Engineer: The target is a bacterial biotin carboxyl carrier protein, a subunit of acetyl-CoA carboxylase. The site mixes greasy side chains, polar loops and strand backbone, so how does a nanobody cover the grease while satisfying the polar groups?

The target sequence is MASHIAGNVWQVLVHAGDSVKQGDALVVVESMKMEFPVTAPADGTVWKVFCNEGAQISAGQDLLVLQAGEDA

The starting nanobody is QVQLQESGGGLVQPGGSLTLSCAASGYTIISIQMGWFRQAPGKENEGVAAIDFFGEGITYADSVKGRFTISRDNAKDTVYLRMNSLKPEDTAIYYCASIILDLRSRKLRLYWGQGTQVTVSS

Predicted structure:
Amino acid sequence: MASHIAGNVWQVLVHAGDSVKQGDALVVVESMKMEFPVTAPADGTVWKVFCNEGAQISAGQDLLVLQAGEDA
Amino acid sequence: QVQLQESGGGLVQPGGSLTLSCAASGYTIISIQMGWFRQAPGKENEGVAAIDFFGEGITYADSVKGRFTISRDNAKDTVYLRMNSLKPEDTAIYYCASIILDLRSRKLRLYWGQGTQVTVSS
């Protein structure tokens, strides 16, 4: 039976209020023995984190919110 | 809404080559990380390759190293998987996946496509 592809949150490396630089790892998603670091696309501030370590994630699921704090 | 569209699958002989592509579309989005997964009949999903936004963090499964190459074109929000020296065990549905930033909401989300079939058979 075909199943929904899902990943797991392996690590959450930030929390709300953290300042981040472009390239900083924010969350590491693990899918079938591959780790996918989710990195900051620009400098900013983590506004909210919706995911928890160990949780499965589904397509379209919110992971976190970044605010371009320094530039905005 | 965000959509990922895979293309390039098909039937190929052992030793042959295919290039898969996957375009992300949506209003005011950036694909942060893009990658490929595959599912063969009766097997669990296997990560194949991933590439980050800057092209610096490239990861391959051991089973495809040296044969597959991932690349991306950020202007088109498209990821490519060039598959060389294909073997019957590469037969699978290949799914594109992406971590996408919605620039208006600033939310990061994981998406994947509907898959494209690759069949390697003589």

Analyst: It begins with CDR3 hydrogen-bonded to the target's backbone, while CDR1, CDR2 and the framework pack alongside. All structures and outcomes here come from prediction, not measurement. Numbering runs sequentially along each chain, without an antibody scheme.

Engineer: Each variant is compared with the baseline, the best design so far. What does L108N do, in CDR3?

Analyst: The binder's Leu108 packs against target Leu64 and Leu66 and makes backbone hydrogen bonds with Leu63 and Leu64. Computed binding goes down, and no reliable pose emerges. A polar amide is probably a poor partner for those leucines.

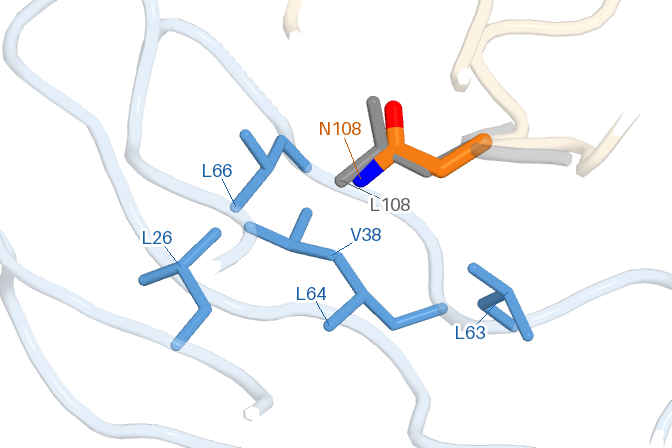
L108N laid onto the earlier design's pose near target Leu63, Leu64 and Leu66, with the old side chain gray, the new one orange and target residues blue. Each close-up shows one of several predicted models, with close polar atoms joined by dashes; only those that persist from model to model count as bonds in the text.

Engineer: Ser105, also in CDR3, only grazes target Val65. What about S105T?

Analyst: Predicted binding is about the same, so the baseline stays. Threonine grazes Val65 too, and its extra methyl apparently finds little to cover.

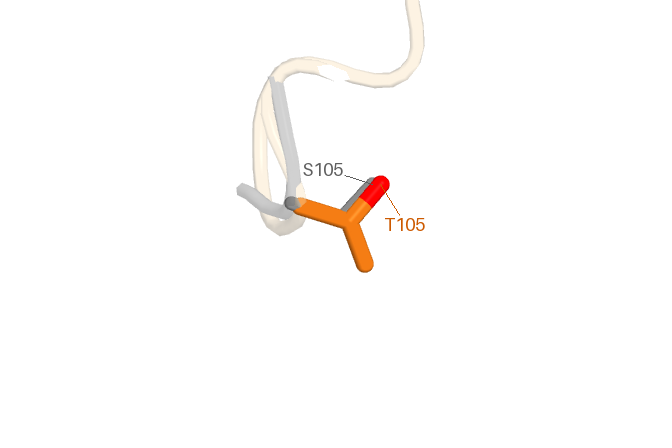
S105T, with no target residue close enough to draw.

Engineer: And L108P, at the leucine bonded to the target's backbone?

Analyst: It is predicted to destabilize the complex, and the binder's placement becomes uncertain. Proline has no backbone NH to donate and less reach than leucine, so both strand pairing and packing may suffer.

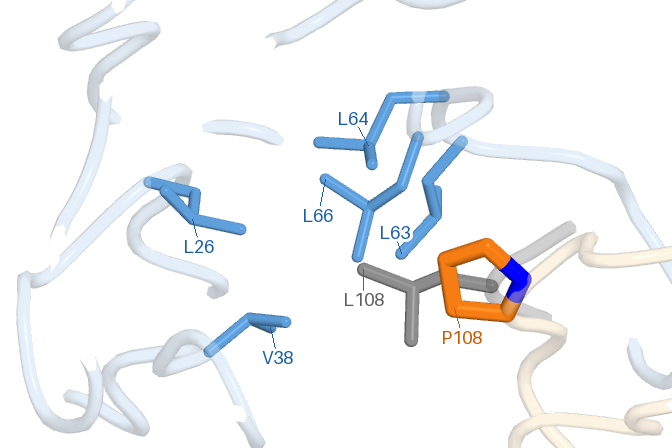
L108P beside target Leu63, Leu64 and Leu66.

Engineer: Suppose I99F, S105Y and L108Y come together in CDR3.

Analyst: Ile99 rests on target Val38, Ser105 brushes Val65, and Leu108 lies against Leu64 and Leu66. The calculation disfavors this variant and gives no dependable pose. The rings may crowd the interface, but no single mutation can be blamed.

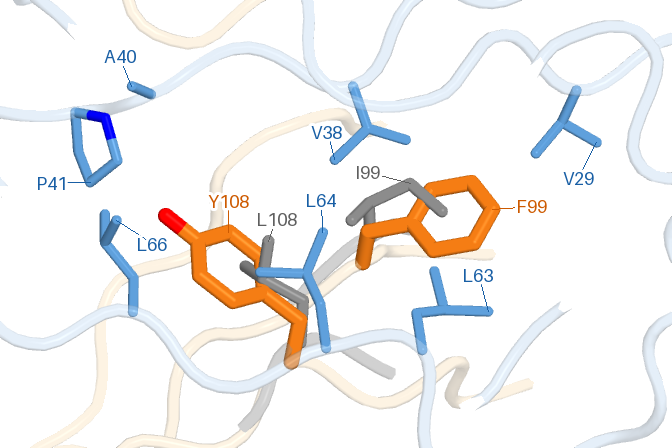
L108Y and I99F among target Val38, Leu63, Leu64 and Leu66.

Engineer: How does F54T fare with R106V?

Analyst: Phe54 in CDR2 touches target Gln22. Arg106 in CDR3 packs against target Leu66 and Gln67, with a backbone hydrogen bond to Leu66. The pair is predicted to weaken binding, leaving the pose unresolved. Both replacements are shorter, so lost packing is plausible at either position.

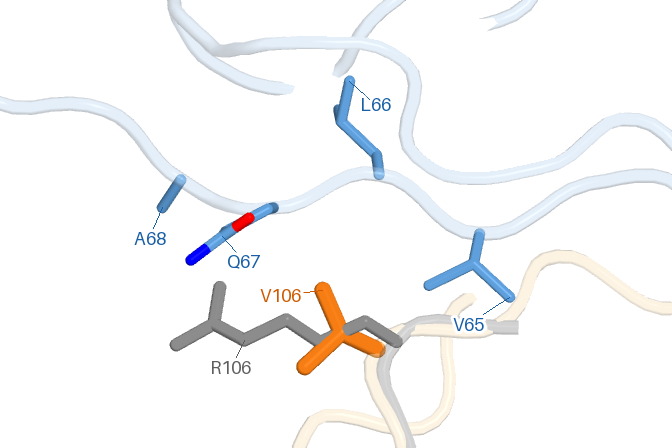
R106V near target Val65, Leu66 and Gln67.

Engineer: Lys107 in CDR3 lies against target Phe50, Asp62 and Val65, forming a salt bridge with Asp62. What follows from K107Y?

Analyst: Computed binding goes up, and this becomes the baseline. Tyrosine keeps the same neighbors without the salt bridge, suggesting that a ring covering Phe50 and Val65 is worth more than the charge. Elsewhere, binder Ile30, Phe37 and Tyr95 gain packing on target Pro41, Ala6 and His4, respectively. Binder Glu44, Arg106 and Arg109 lose packing on target Met32, Leu66 and Gln61, so the effect may not be purely local.

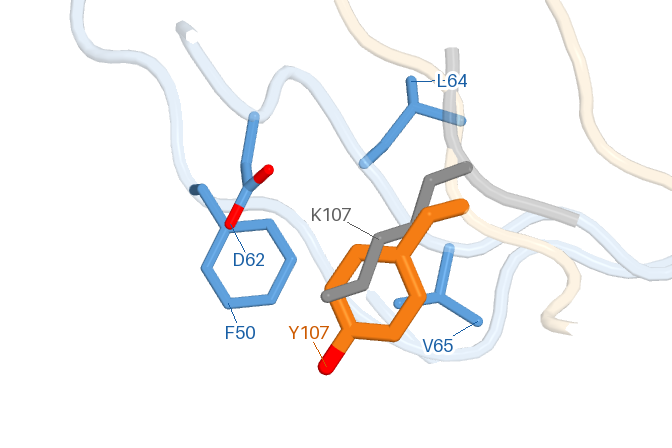
K107Y beside target Phe50, Asp62 and Val65.

Engineer: Glu56 in CDR2 has no lasting contact with the target. Does the charge reversal E56R matter?

Analyst: The variant is predicted to bind worse. Arginine makes no lasting contact either, so the contacts leave this unexplained.

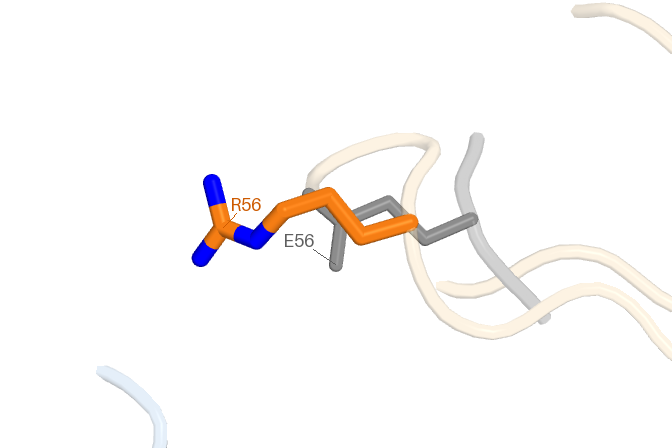
E56R, with no target residue within drawing range.

Engineer: What happens with S105D, L108F and L110Q together?

Analyst: Ser105 skims target Val65, and Leu108 now packs and pairs with Leu63 and Leu64. Leu110, further along CDR3, sits against target Ala6, Ile57, Ser58 and Ala59, with backbone hydrogen bonds to Gly60 and Gln61. Computed binding drops sharply, with no trustworthy pose. Disturbing both leucines probably undermines the loop's fit, though the mutations cannot be separated.

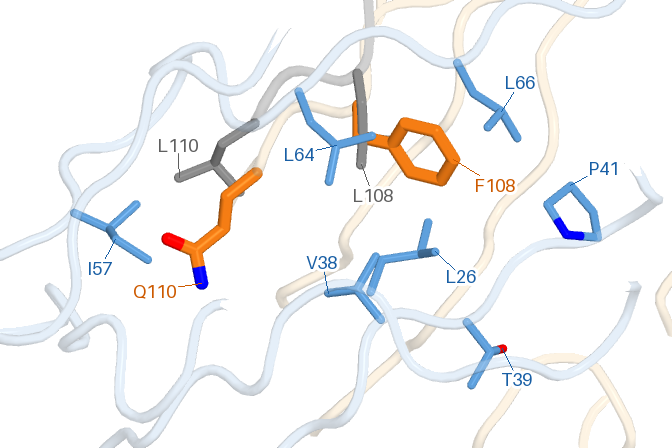
L108F and L110Q near target Val38, Ile57, Leu64 and Leu66.

Engineer: In CDR1, what about I32V with Q33W?

Analyst: Ile32 touches target Pro41, while Gln33 packs against target Phe36 and Val38 and hydrogen-bonds to the backbone of Pro37. The combination is predicted to stabilize the complex and is carried forward. Val32 now meets Val38, Trp33 lies against Ala6 and Phe36, and binder Leu101 gains contact with Pro41. The broad indole may repay the lost hydrogen bond by burying nonpolar surface, but neither mutation appears alone.

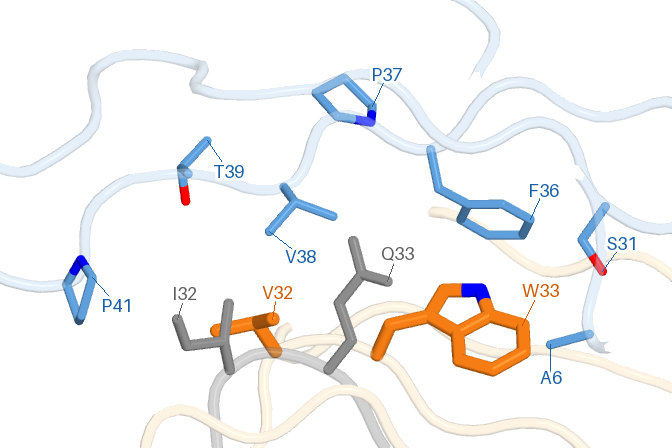
Q33W and I32V with target Ala6, Phe36, Val38 and Pro41.

Engineer: Leu103 in CDR3 makes no persistent target contact. How does L103R compare?

Analyst: The calculation shows essentially no preference, and the baseline is kept. Arginine also stays clear of the target, which probably explains the tolerance.

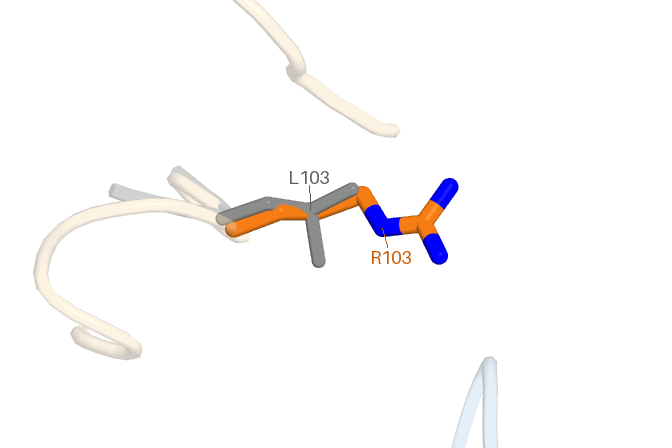
L103R, with no target residue near enough to show.

Engineer: Take L110E, where the leucine covers target Ala6, Ile57, Ser58 and Ala59.

Analyst: This is predicted to weaken binding greatly, and no convincing pose remains. A carboxylate would likely have to shed water against a largely nonpolar patch with no positive partner.

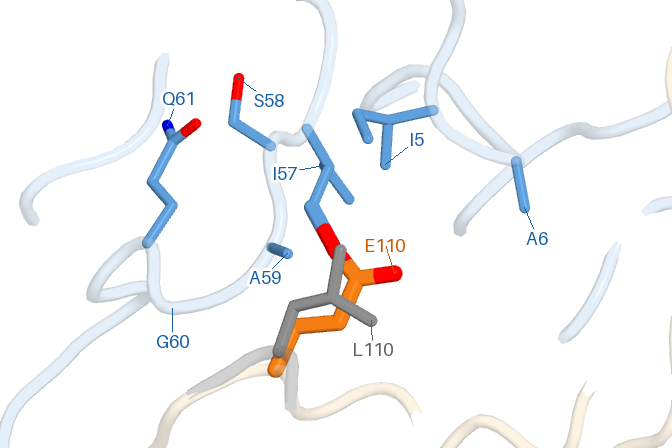
L110E near target Ala6, Ile57, Ser58 and Ala59.

Engineer: And L108E, at the residue packed against target Leu63 and Leu64?

Analyst: It is strongly disfavored by the calculation. Glutamate retains the backbone hydrogen bonds and touches Leu64, but loses the packing on Leu63. Backbone pairing thus seems insufficient without a side chain suited to these greasy neighbors.

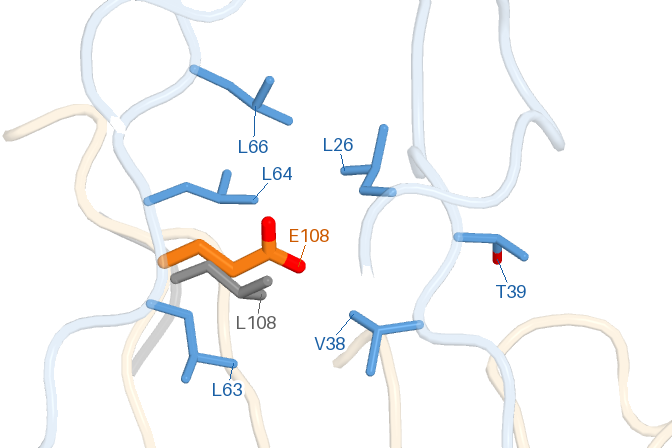
L108E beside target Val38, Leu63, Leu64 and Leu66.

Engineer: What if L108F is paired with R109L?

Analyst: Leu108 holds the same target leucines, and Arg109 packs against target Gly60 and Asp62, forming a salt bridge with the latter. The variant is predicted to bind far worse, with no settled pose. The ring may fit badly, the lost charge may matter, or both.

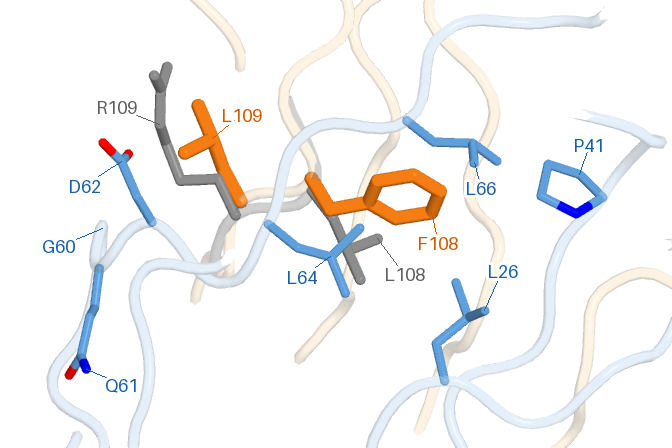
L108F and R109L near target Gly60, Asp62, Leu64 and Leu66.

Engineer: Leu101 in CDR3 spans target Pro41 and Leu66. What does its isomer do in L101I?

Analyst: Computed binding falls. Isoleucine keeps Pro41 but loses Leu66, perhaps because branching nearer the backbone changes its reach. Binder Arg106 gains packing on target Leu66 and Ala68 but loses a hydrogen bond to Gln67, and binder Leu108 picks up Val38. Those gains apparently fail to compensate.

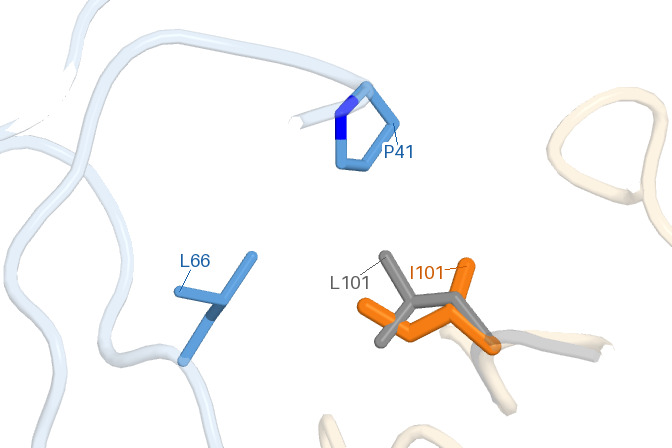
L101I with target Pro41 and Leu66.

Engineer: The binder's Gly57 in CDR2 hardly reaches target Met34 and Phe36. What comes of G57I?

Analyst: The mutation is predicted to strengthen binding and joins the baseline. Isoleucine packs against both residues, probably covering hydrophobic surface that glycine leaves open.

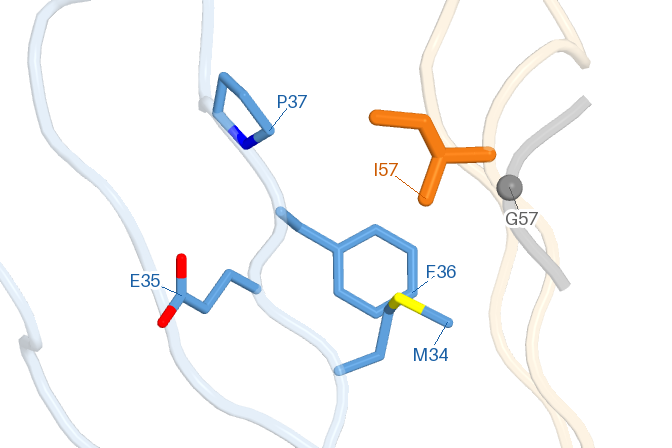
G57I near target Met34, Phe36 and Pro37.

Engineer: How about T28D, V32I and L103R in one variant?

Analyst: Thr28 in CDR1 and Leu103 have no stable target contacts, while Val32 rests on target Val38. The calculation favors the set, which becomes the baseline. The restored Ile32 reaches both Val38 and Pro41, Asp28 stays out of contact, and Arg103 just brushes target Ala68, Gly69 and Glu70. Fuller packing by isoleucine is a plausible reason, and L103R alone is neutral on an earlier baseline, but the credit remains unassigned.

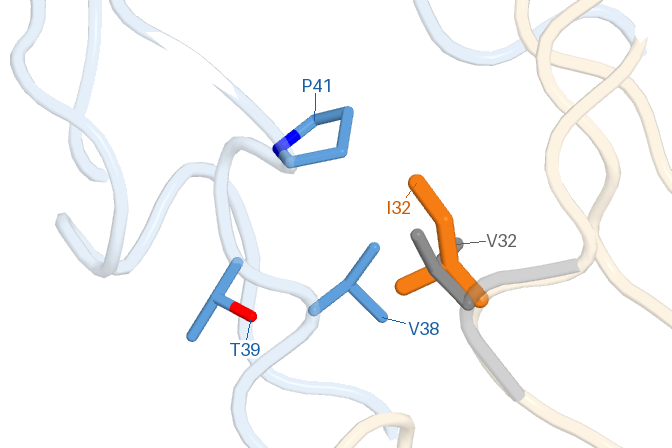
V32I beside target Val38, Thr39 and Pro41.

Engineer: What is the result of F53L, L108S and L110F?

Analyst: Phe53 in CDR2 grazes target Thr39. Leu108 lies on target Leu63 and Leu64, and Leu110 on Ala6 and Ile57 through Ala59. The variant is predicted to destabilize the complex severely, and the pose shifts. Leu53 meets Pro41, Phe110 keeps the leucine's contacts, and Ser108 keeps its backbone bonds but stops packing on Leu63. Some contacts form elsewhere, while binder Ile30 loses target Pro41 and Trp33 loses Ala6. The small, polar serine is a reasonable suspect, though it is not isolated.

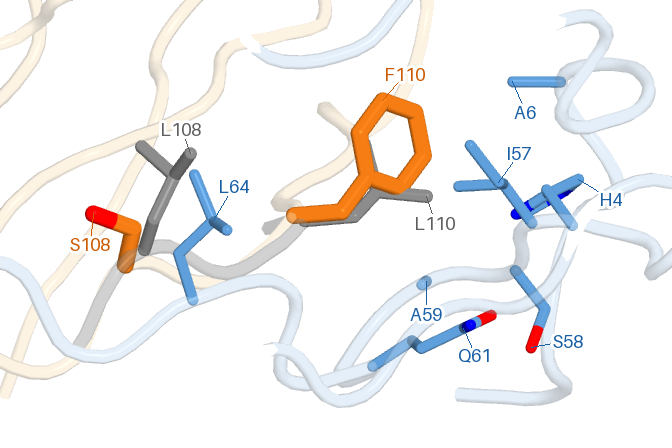
L110F and L108S near target Ala6, Ile57, Ala59 and Leu64.

Engineer: Which design comes out best overall?

Analyst: The one carrying T28D, Q33W, G57I, L103R and K107Y, with Ile32 back as it began. It is predicted to bind far better than the start, with a confidently modelled interface.

Its sequence is QVQLQESGGGLVQPGGSLTLSCAASGYDIISIWMGWFRQAPGKENEGVAAIDFFGEIITYADSVKGRFTISRDNAKDTVYLRMNSLKPEDTAIYYCASIILDRRSRYLRLYWGQGTQVTVSS

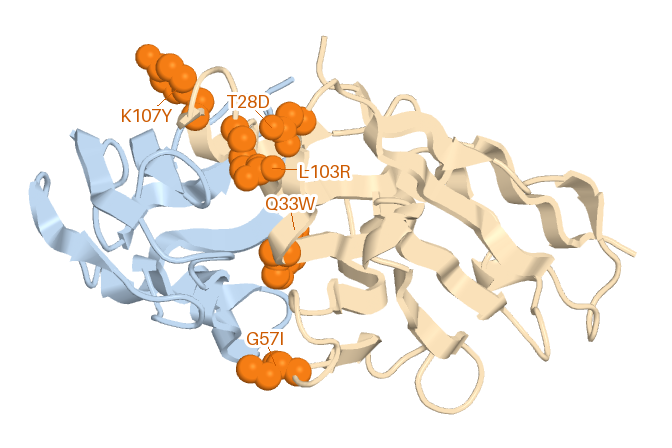
The final complex, with the target pale blue, the binder pale orange and side chains that differ from the start as orange spheres.

Engineer: So what does this target want from a binder?

Analyst: The predictions favor a CDR3 that pairs with the target's backbone through Arg106, Leu108 and Leu110, backed by well-fitted side chains. Leucine is preferred at binder position 108, against target Leu63 and Leu64, and at 101, between Pro41 and Leu66. Position 110 suits a nonpolar residue over target Ala6 and Ile57, and 107 favors tyrosine over lysine beside Phe50 and Val65. Arg109 supplies a salt bridge to target Asp62, though its separate worth is unknown.

Beyond CDR3, the calculation favors hydrophobic cover for the target's stretch from Met34 to Pro41: isoleucine at binder position 57 and, on less direct evidence, tryptophan at 33 and isoleucine at 32. It tolerates threonine at 105 and arginine at 103. What it disfavors is a polar residue or proline at 108, glutamate at 110, isoleucine at 101, arginine at 56, and every combination tried that puts an aromatic ring at 108.